Researcher: The target is an AAA family ATPase from Bacillota: MEFIQSEKMKRSEYFNIMIYAKPGAGKTTTVKYLEGKKLMLDCDGTSKVLSGLPNITIATLDPRNPVQKMADFYGYAKKHAEEYDNVVIDNLSHYQKVWLMFNGRNTKSGQPELQHYGIFDTHLIDLISVFNNLPNTNIVYTAWENTRQIQMESGQLYNQFLPDIREKVVN

The starting design is a 64-residue minibinder: DPEYLEALRQAMPHVQDFAREVGAPVYVRFFRLPGLGVEAVTRSGDTLTIHAANGTMRVRRRDR

Co-folded model of the target and the binder:
């Protein structure tokens, strides 16, 4: 167990952000306007909008083996984070879909089951934690937007907008 | 799509500056695509709002 006095702590000069919007709103294009060099994992094949841009290195998620390709990306990012100003995962909502489909492929129905959702919750929490703790780089995630209707005690409805990923991760 | 690109180009420096200042995980939400670039940037507590002709970005701490 380690203790540090708060006055000896240094403020991070790097940020962690989650960018979310409805599909087609240009979330992948936001990467273009991140300052500096970018290392990006393209999970859903939208990175062609970034074609020809300097200072971006793109790896593509393999839907046939998403678990290994994500692990390989993290391993590379961990070794090379100091060479990049930004590490980007585009798009966590699509990664979630692909991961669940991959791990659910051998079930009786061919669909993910409750246990796969529970395992993914732990996996995604850990994934975000280990990426957020990479040194000397900004960490950027993109996600789809999820809309929820909330009914107030008055009977009035309003919309809540959150990233479309597992609830335990959003909160 | 020059209007979209211009609004996004103007907005992202504000997003990055705010996220760096906060020093904690930040959520950035787009609402409708921008029209003719950024018209205003406002801050209320732990929320930064970037206003464009036909849309907004909202930037907040994840835990707020």
């Amino acid at each position: 167990m380690e203790f540090i006095q708060s006055e000896k702590m240094k403020r991070s000069e790097y940020f962690n952000i989650m960018i979310y919007a409805k599909p087609g709103a240009g979330k992948t294009t936001t990467v273009k306007y991140l300052e500096g060099k970018k290392l990006m994992l393209d999970c859903d094949g939208t990175s062609k909008v970034l074609s020809g841009l300097p200072n971006i290195t793109i790896a593509t998620l393999d839907p046939r083996n998403p678990v290994q390709k994500m692990a390989d990306f993290y391993g590379y990012a961990k070794k090379h984070a100091e060479e990049y100003d930004n590490v980007v995962i585009d798009n966590l909502s699509h990664y979630q879909k692909v991961w669940l489909m991959f791990n659910g492929r051998n079930t009786k129905s061919g669909q993910p089951e409750l246990q796969h959702y529970g395992i993914f919750d732990t996996h995604l929490i850990d994934l975000i934690s280990v990426f957020n703790n990479l040194p000397n780089t900004n960490i950027v995630y993109t996600a789809w937007e999820n809309t929820r209707q909330i009914q107030m005690e008055s009977g009035q409805l309003y919309n809540q907008f959150l990233p479309d990923i597992r609830e335990k991760v959003v909160n | 799509d020059p209007e979209y690109l211009e609004a996004l180009r103007q907005a992202m420096p504000h997003v990055q500056d705010f996220a760096r200042e906060v020093g904690a995980p930040v959520y950035v939400r787009f609402f409708r695509l921008p029209g003719l670039g950024v018209e205003a940037v406002t801050r209320s507590g732990d929320t930064l709002t970037i206003h464009a002709a036909n849309g907004t970005m909202r930037v907040r701490r994840r835990d707020r």

Where do they meet?

Modeller: The binder's first strand pairs with the target strand running from Asn16 to Tyr20. Its first helix lies across target Phe15, Thr29, Thr30 and Tyr33. Every structure and binding outcome here is computed, not measured.

Researcher: After changing alanine 19 to methionine and leucine 33 to glutamine, how well does this binder bind?

Modeller: Probably far less well. Binder Ala19 sat against target Phe15, while loop residue Leu33 had no steady contact. Now the binder cannot be placed reliably. Methionine may crowd the helix against the target, but the two effects are not separated.

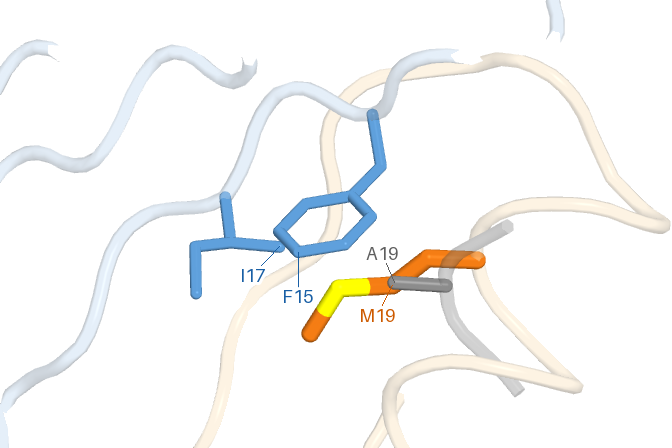
Alanine 19 to methionine, with the old side chain gray, the new one orange, and target Phe15 and Ile17 blue. In every panel, a dashed line is a polar contact in that particular model; the text goes by what most predictions agree on, which may be fewer bonds.

Researcher: What's changing glutamate 21 to tyrosine and valine 26 to isoleucine likely to do to binding?

Modeller: Likely diminish it. Binder position 21, in the helix, loses its backbone hydrogen bond to target Arg11. Ile26 keeps valine's strand pairing and contact with target Ile17, and binder Pro25 gains contact with target Asn16. These small shifts leave the cause unclear.

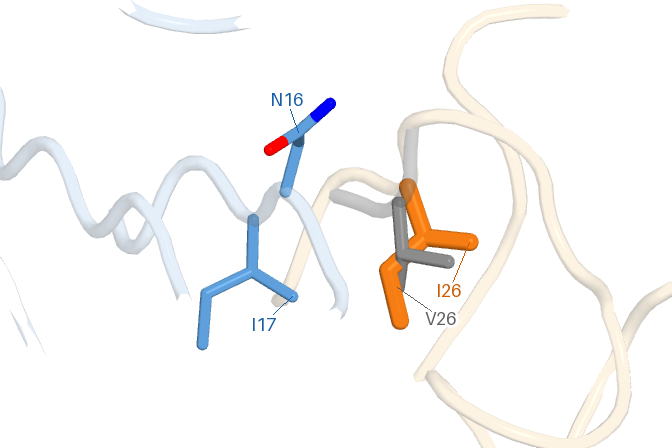
Valine 26 to isoleucine, beside target Asn16 and Ile17.

Researcher: What's the binding verdict on glutamine 16 to serine with phenylalanine 30 to leucine?

Modeller: Indifferent: no real change is predicted, so the starting design remains the running best. The shorter Ser16 still touches target Phe15 but loses the hydrogen bonds to the backbone of target Tyr33 and Glu35. Binder Leu30 keeps the strand pairing and trades contact with target Thr30 for Lys27.

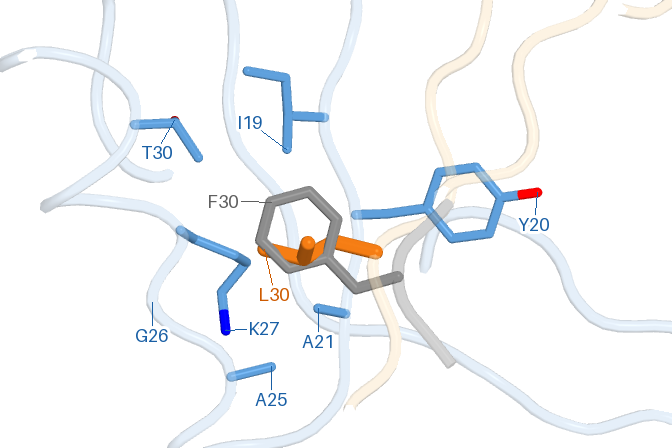
Phenylalanine 30 to leucine, near target Ile19, Ala21, Lys27 and Thr30.

Researcher: Where does valine 28 to tyrosine land relative to the running best?

Modeller: Above it in predicted binding, so it is carried forward. This strand position keeps its backbone hydrogen bonds to target Met18 and Tyr20, and the ring reaches target Ile17 as well as Ile19. Binder Met12 also gains target Leu34. The larger side chain probably covers this hydrophobic patch more fully.

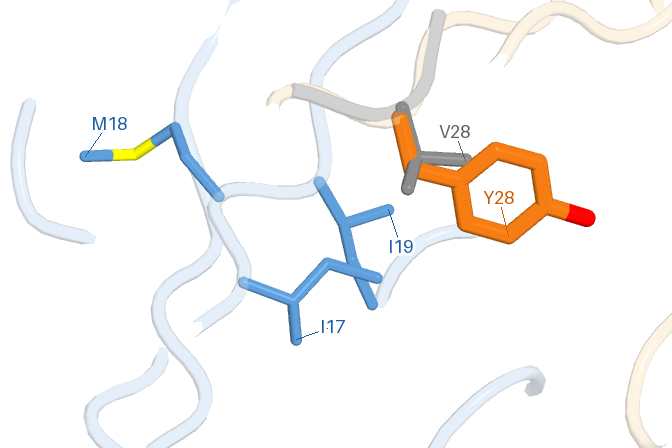
Valine 28 to tyrosine, beside target Ile17, Met18 and Ile19.

Researcher: What impact do tyrosine 27 to glutamate and arginine 60 to methionine have on binding strength?

Modeller: Predicted strength drops sharply. Binder Tyr27 lay against target Met18, Tyr20, Pro163 and Val170, and hydrogen-bonded to the Val170 backbone. Glutamate retains only Tyr20. Binder position 60 loses faint contacts with target Tyr20 and Leu162. A charge probably suits this nonpolar surface poorly, though either substitution could contribute.

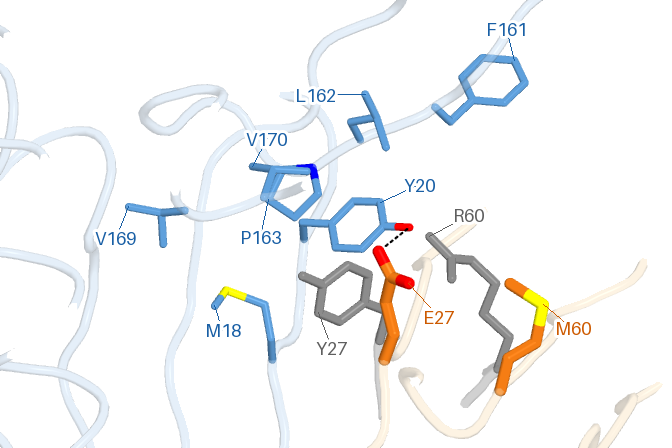
Tyrosine 27 to glutamate and arginine 60 to methionine, near target Met18, Tyr20, Leu162, Pro163 and Val170.

Researcher: Will the target be bound less tightly after arginine 20 to methionine and arginine 29 to isoleucine?

Modeller: Yes, far less tightly in the prediction, with no dependable placement. Binder Arg20 touched target Glu13 and Phe15. Binder Arg29 rested on target Tyr20 and Phe161 and formed a salt bridge with Glu145. Removing positive charges beside acidic residues is a plausible cause.

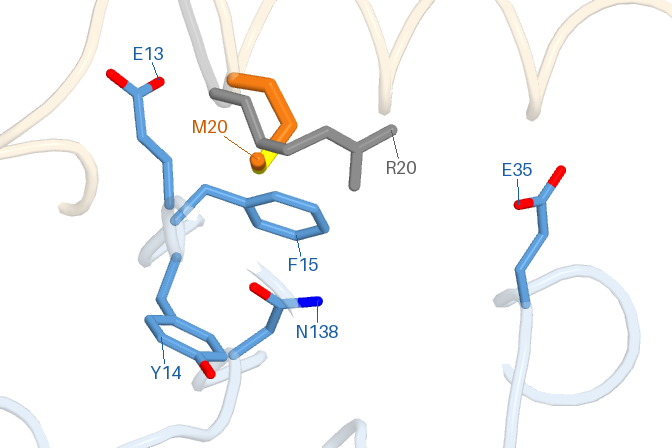
Arginine 20 to methionine, near target Glu13, Phe15 and Glu35.

Researcher: After tyrosine 27 to leucine and leucine 33 to phenylalanine, how well does it bind?

Modeller: Probably better, and this becomes the running best. Of tyrosine's target contacts, Leu27 keeps only Met18. Binder Phe33 grazes target Gly24 and Ala25, and binder Leu5 gains target Thr29. The contacts don't clearly explain the gain, but tyrosine's hydrogen bond appears dispensable.

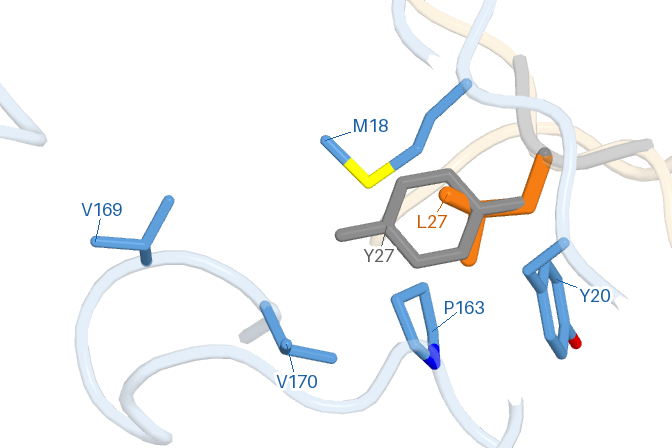
Tyrosine 27 to leucine, near target Met18, Tyr20, Pro163 and Val170.

Researcher: What are histidine 14 to tyrosine and phenylalanine 30 to leucine likely to do?

Modeller: Likely diminish binding greatly. Helix position 14 has no steady target contact either way. Leu30 loses the ring's contacts with target Gly26 and Thr30. Binder Tyr4 gains target Ala25, but the helix loses contact with target Thr29 and a hydrogen bond to Tyr33. Since Leu30 was tolerated earlier, Tyr14 may be disturbing the helix.

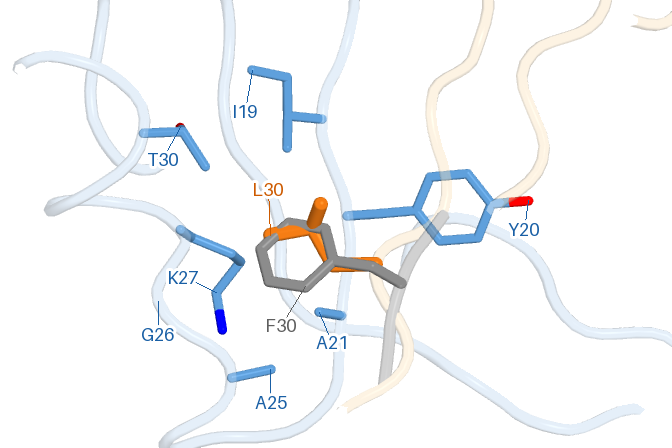
Phenylalanine 30 to leucine, near target Ala25, Gly26, Lys27 and Thr30.

Researcher: What's the verdict on phenylalanine 31 to leucine?

Modeller: Unfavorable: weaker predicted binding. Binder Phe31 only brushed target Ala25, and leucine makes no lasting contact. Its neighbour Phe30 loses target Ile19, so the ring at 31 may help position the strand.

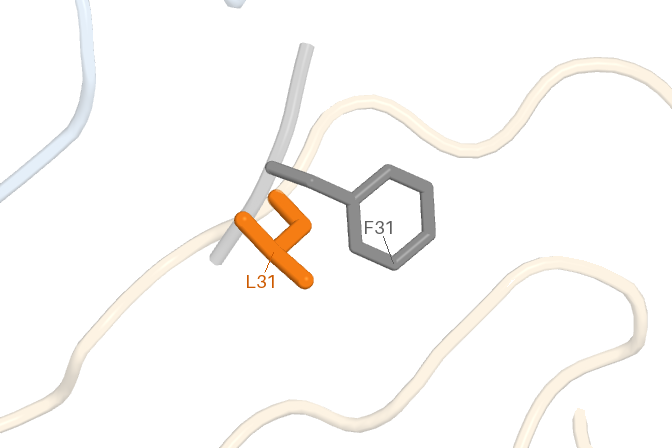
Phenylalanine 31 to leucine, with no target residue close enough to draw.

Researcher: Where does the design with phenylalanine 30 to leucine and valine 41 to threonine land?

Modeller: Above the running best in predicted binding, so both substitutions are kept. Leu30 fits against target Ile19, Ala21, Ala25 and Gly26, giving up Lys27 and Thr30. Binder Tyr4 gains a hydrogen bond to the target Ala25 backbone, and binder Leu27 reaches target Tyr20, while some helix contacts go. Position 41, in the second strand, has no steady target contact before or after. Leucine's mixed results suggest that the accompanying substitutions matter.

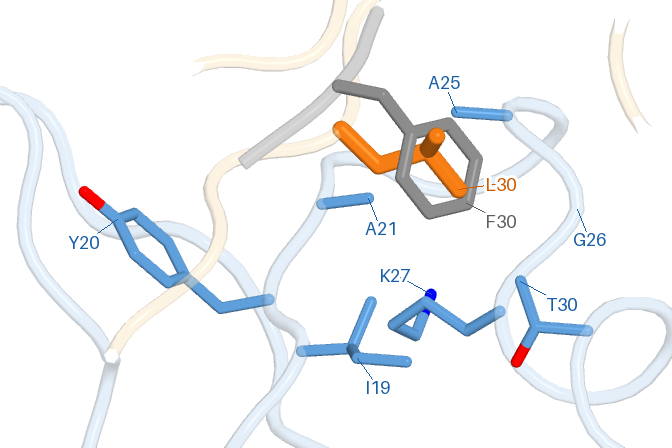
Phenylalanine 30 to leucine, near target Ile19, Ala21, Ala25 and Gly26.

Researcher: What impact does leucine 30 to valine have?

Modeller: Predicted strength is essentially unaffected, and Leu30 stays. The shorter valine loses leucine's packing but keeps the backbone hydrogen bond with target Tyr20. Strand pairing may matter more here than side-chain reach.

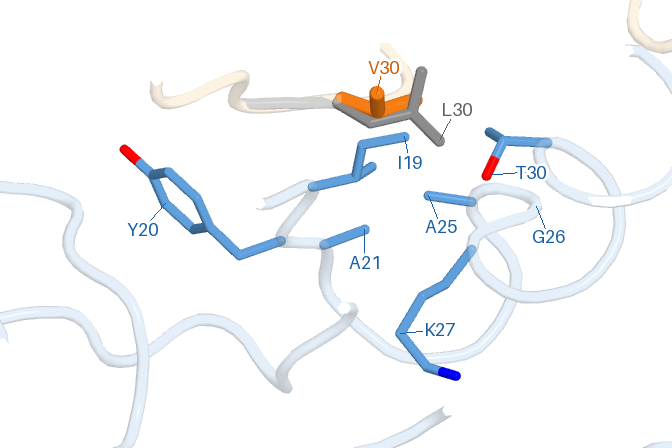
Leucine 30 to valine, near target Ile19, Tyr20 and Ala21.

Researcher: Will the target be bound less tightly after proline 25 to leucine and tyrosine 28 to phenylalanine?

Modeller: No, about equally tightly as modelled, so the running best stands. Binder Pro25, in a loop, skimmed target Asn16, whereas leucine rests against Asn16, Ile17 and Tyr141. Binder Phe28 keeps the pairing and target Ile17 but loses Ile19, and binder Arg20 loses its salt bridge with target Glu35. Gains and losses may cancel.

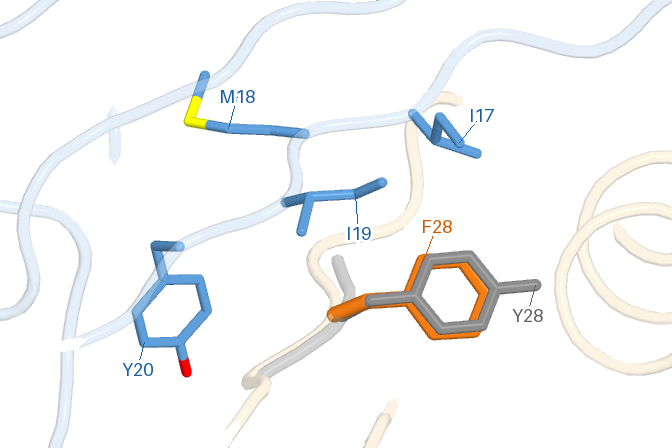
Tyrosine 28 to phenylalanine, beside target Ile17, Met18, Ile19 and Tyr20.

Researcher: After valine 15 to leucine and arginine 29 to methionine, how well does it bind?

Modeller: Probably much less well, and no trustworthy complex emerges. Binder Val15, in the helix, hardly reached target Ile17. Methionine resembles arginine's greasy stem but cannot form the salt bridge with target Glu145. That loss is a likely cause, although Leu15 could also interfere.

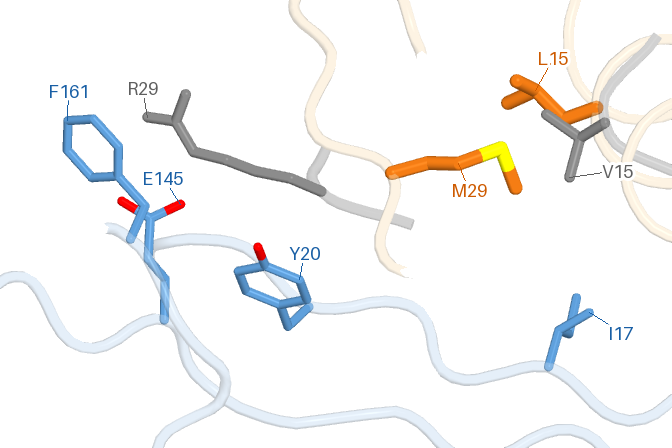
Arginine 29 to methionine and valine 15 to leucine, overlaid on the earlier pose with target Ile17, Tyr20, Glu145 and Phe161.

Researcher: What are arginine 20 to lysine and valine 26 to glutamine likely to do?

Modeller: Likely weaken binding severely, leaving the binder's position uncertain. Binder Arg20 touched target Phe15 and bridged to Glu35, while binder Val26 paired with target Asn16 and Met18. Lysine keeps the charge with less reach, and glutamine favors strands less than valine does. Either could matter.

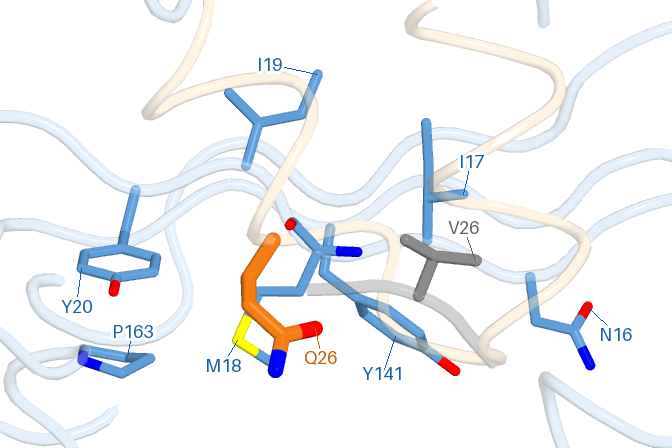
Valine 26 to glutamine, overlaid on the earlier pose with target Asn16, Ile17 and Met18.

Researcher: What's the verdict on arginine 29 to phenylalanine?

Modeller: Unfavorable: much weaker predicted binding. The salt bridge with target Glu145 and the packing against Tyr20 and Phe161 disappear. The binder shifts, so Phe29 pairs with target Met18 and Tyr20, and binder Val26 loses its pairing. This lone substitution suggests that Arg29 helps hold the strands in register.

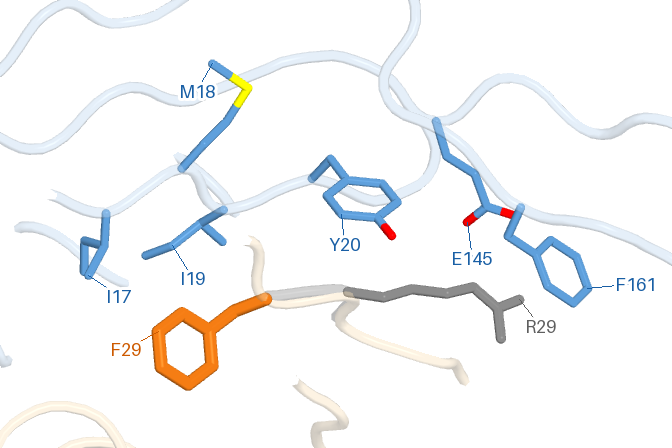
Arginine 29 to phenylalanine, with target Ile17, Tyr20, Glu145 and Phe161.

Researcher: Where does leucine 8 to tyrosine with valine 26 to leucine land?

Modeller: Far below the running best in predicted binding. In the helix, Tyr8 keeps target Thr30 and Tyr33 and adds a hydrogen bond to Thr30, but loses Thr29. Leu26 stays paired and touches target Ile17. However, binder Leu27 loses target Tyr20, and binder Leu30 loses target Ala25 and Gly26. The added bulk may loosen the fit elsewhere.

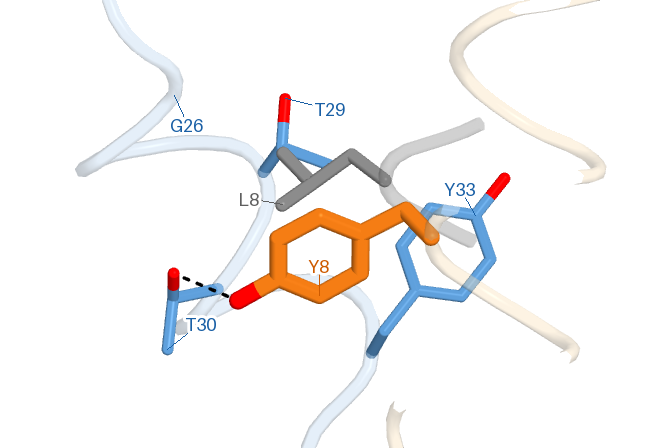
Leucine 8 to tyrosine, near target Thr29, Thr30 and Tyr33.

Researcher: What impact do glutamine 16 to tyrosine and leucine 30 to valine have?

Modeller: Expected binding strength falls steeply, and the bound arrangement is unresolved. Binder Gln16 lay against target Phe15 and Leu34 and hydrogen-bonded to the backbone of Tyr33 and Glu35. Val30 alone was tolerated, which points to Tyr16 or the combination. Serine lost those bonds earlier without an overall penalty, so bulk is the likelier problem.

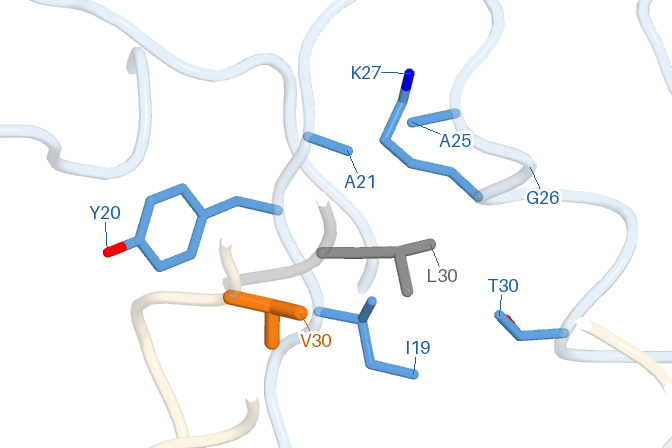
Leucine 30 to valine, overlaid on the earlier pose with target Ile19, Ala21, Ala25 and Gly26.

Researcher: Which design is best overall?

Modeller: The one carrying Leu27, Tyr28, Leu30, Phe33 and Thr41. It has a confidently modelled interface and is predicted to bind far better than the start: DPEYLEALRQAMPHVQDFAREVGAPVLYRLFRFPGLGVEATTRSGDTLTIHAANGTMRVRRRDR

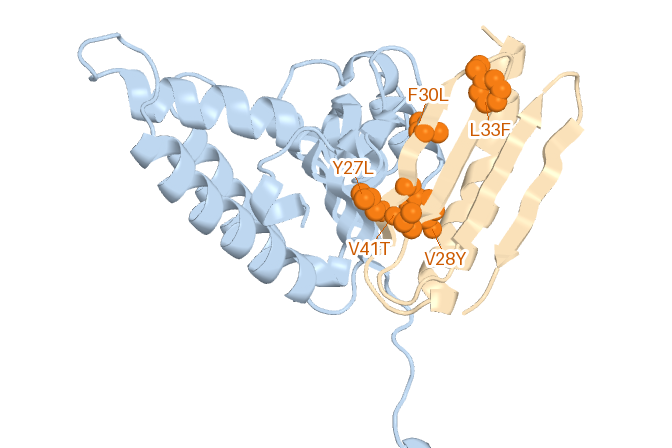
The final complex, with the target pale blue, the binder pale orange and the substituted side chains as orange spheres.

Researcher: What does this target want from a binder?

Modeller: The predictions favor a strand that pairs through binder positions 26, 28 and 30. The clearest side-chain preferences are an aromatic at 28, over target Ile17 and Ile19, and arginine at 29, facing target Glu145. They also favor keeping binder Val26 and Phe31, with nonpolar residues at 27 and 30, where size seems flexible.

On the helix, they favor retaining Leu8 and Met12 against target Thr30 and Tyr33, and binder Gln16, Ala19 and Arg20 around target Phe15, with the arginine reaching Glu35. They argue against replacing binder Arg29. Less certainly, because those substitutions came in pairs, they also argue against a negative charge at 27 and added bulk at 8, 14, 16 or 19.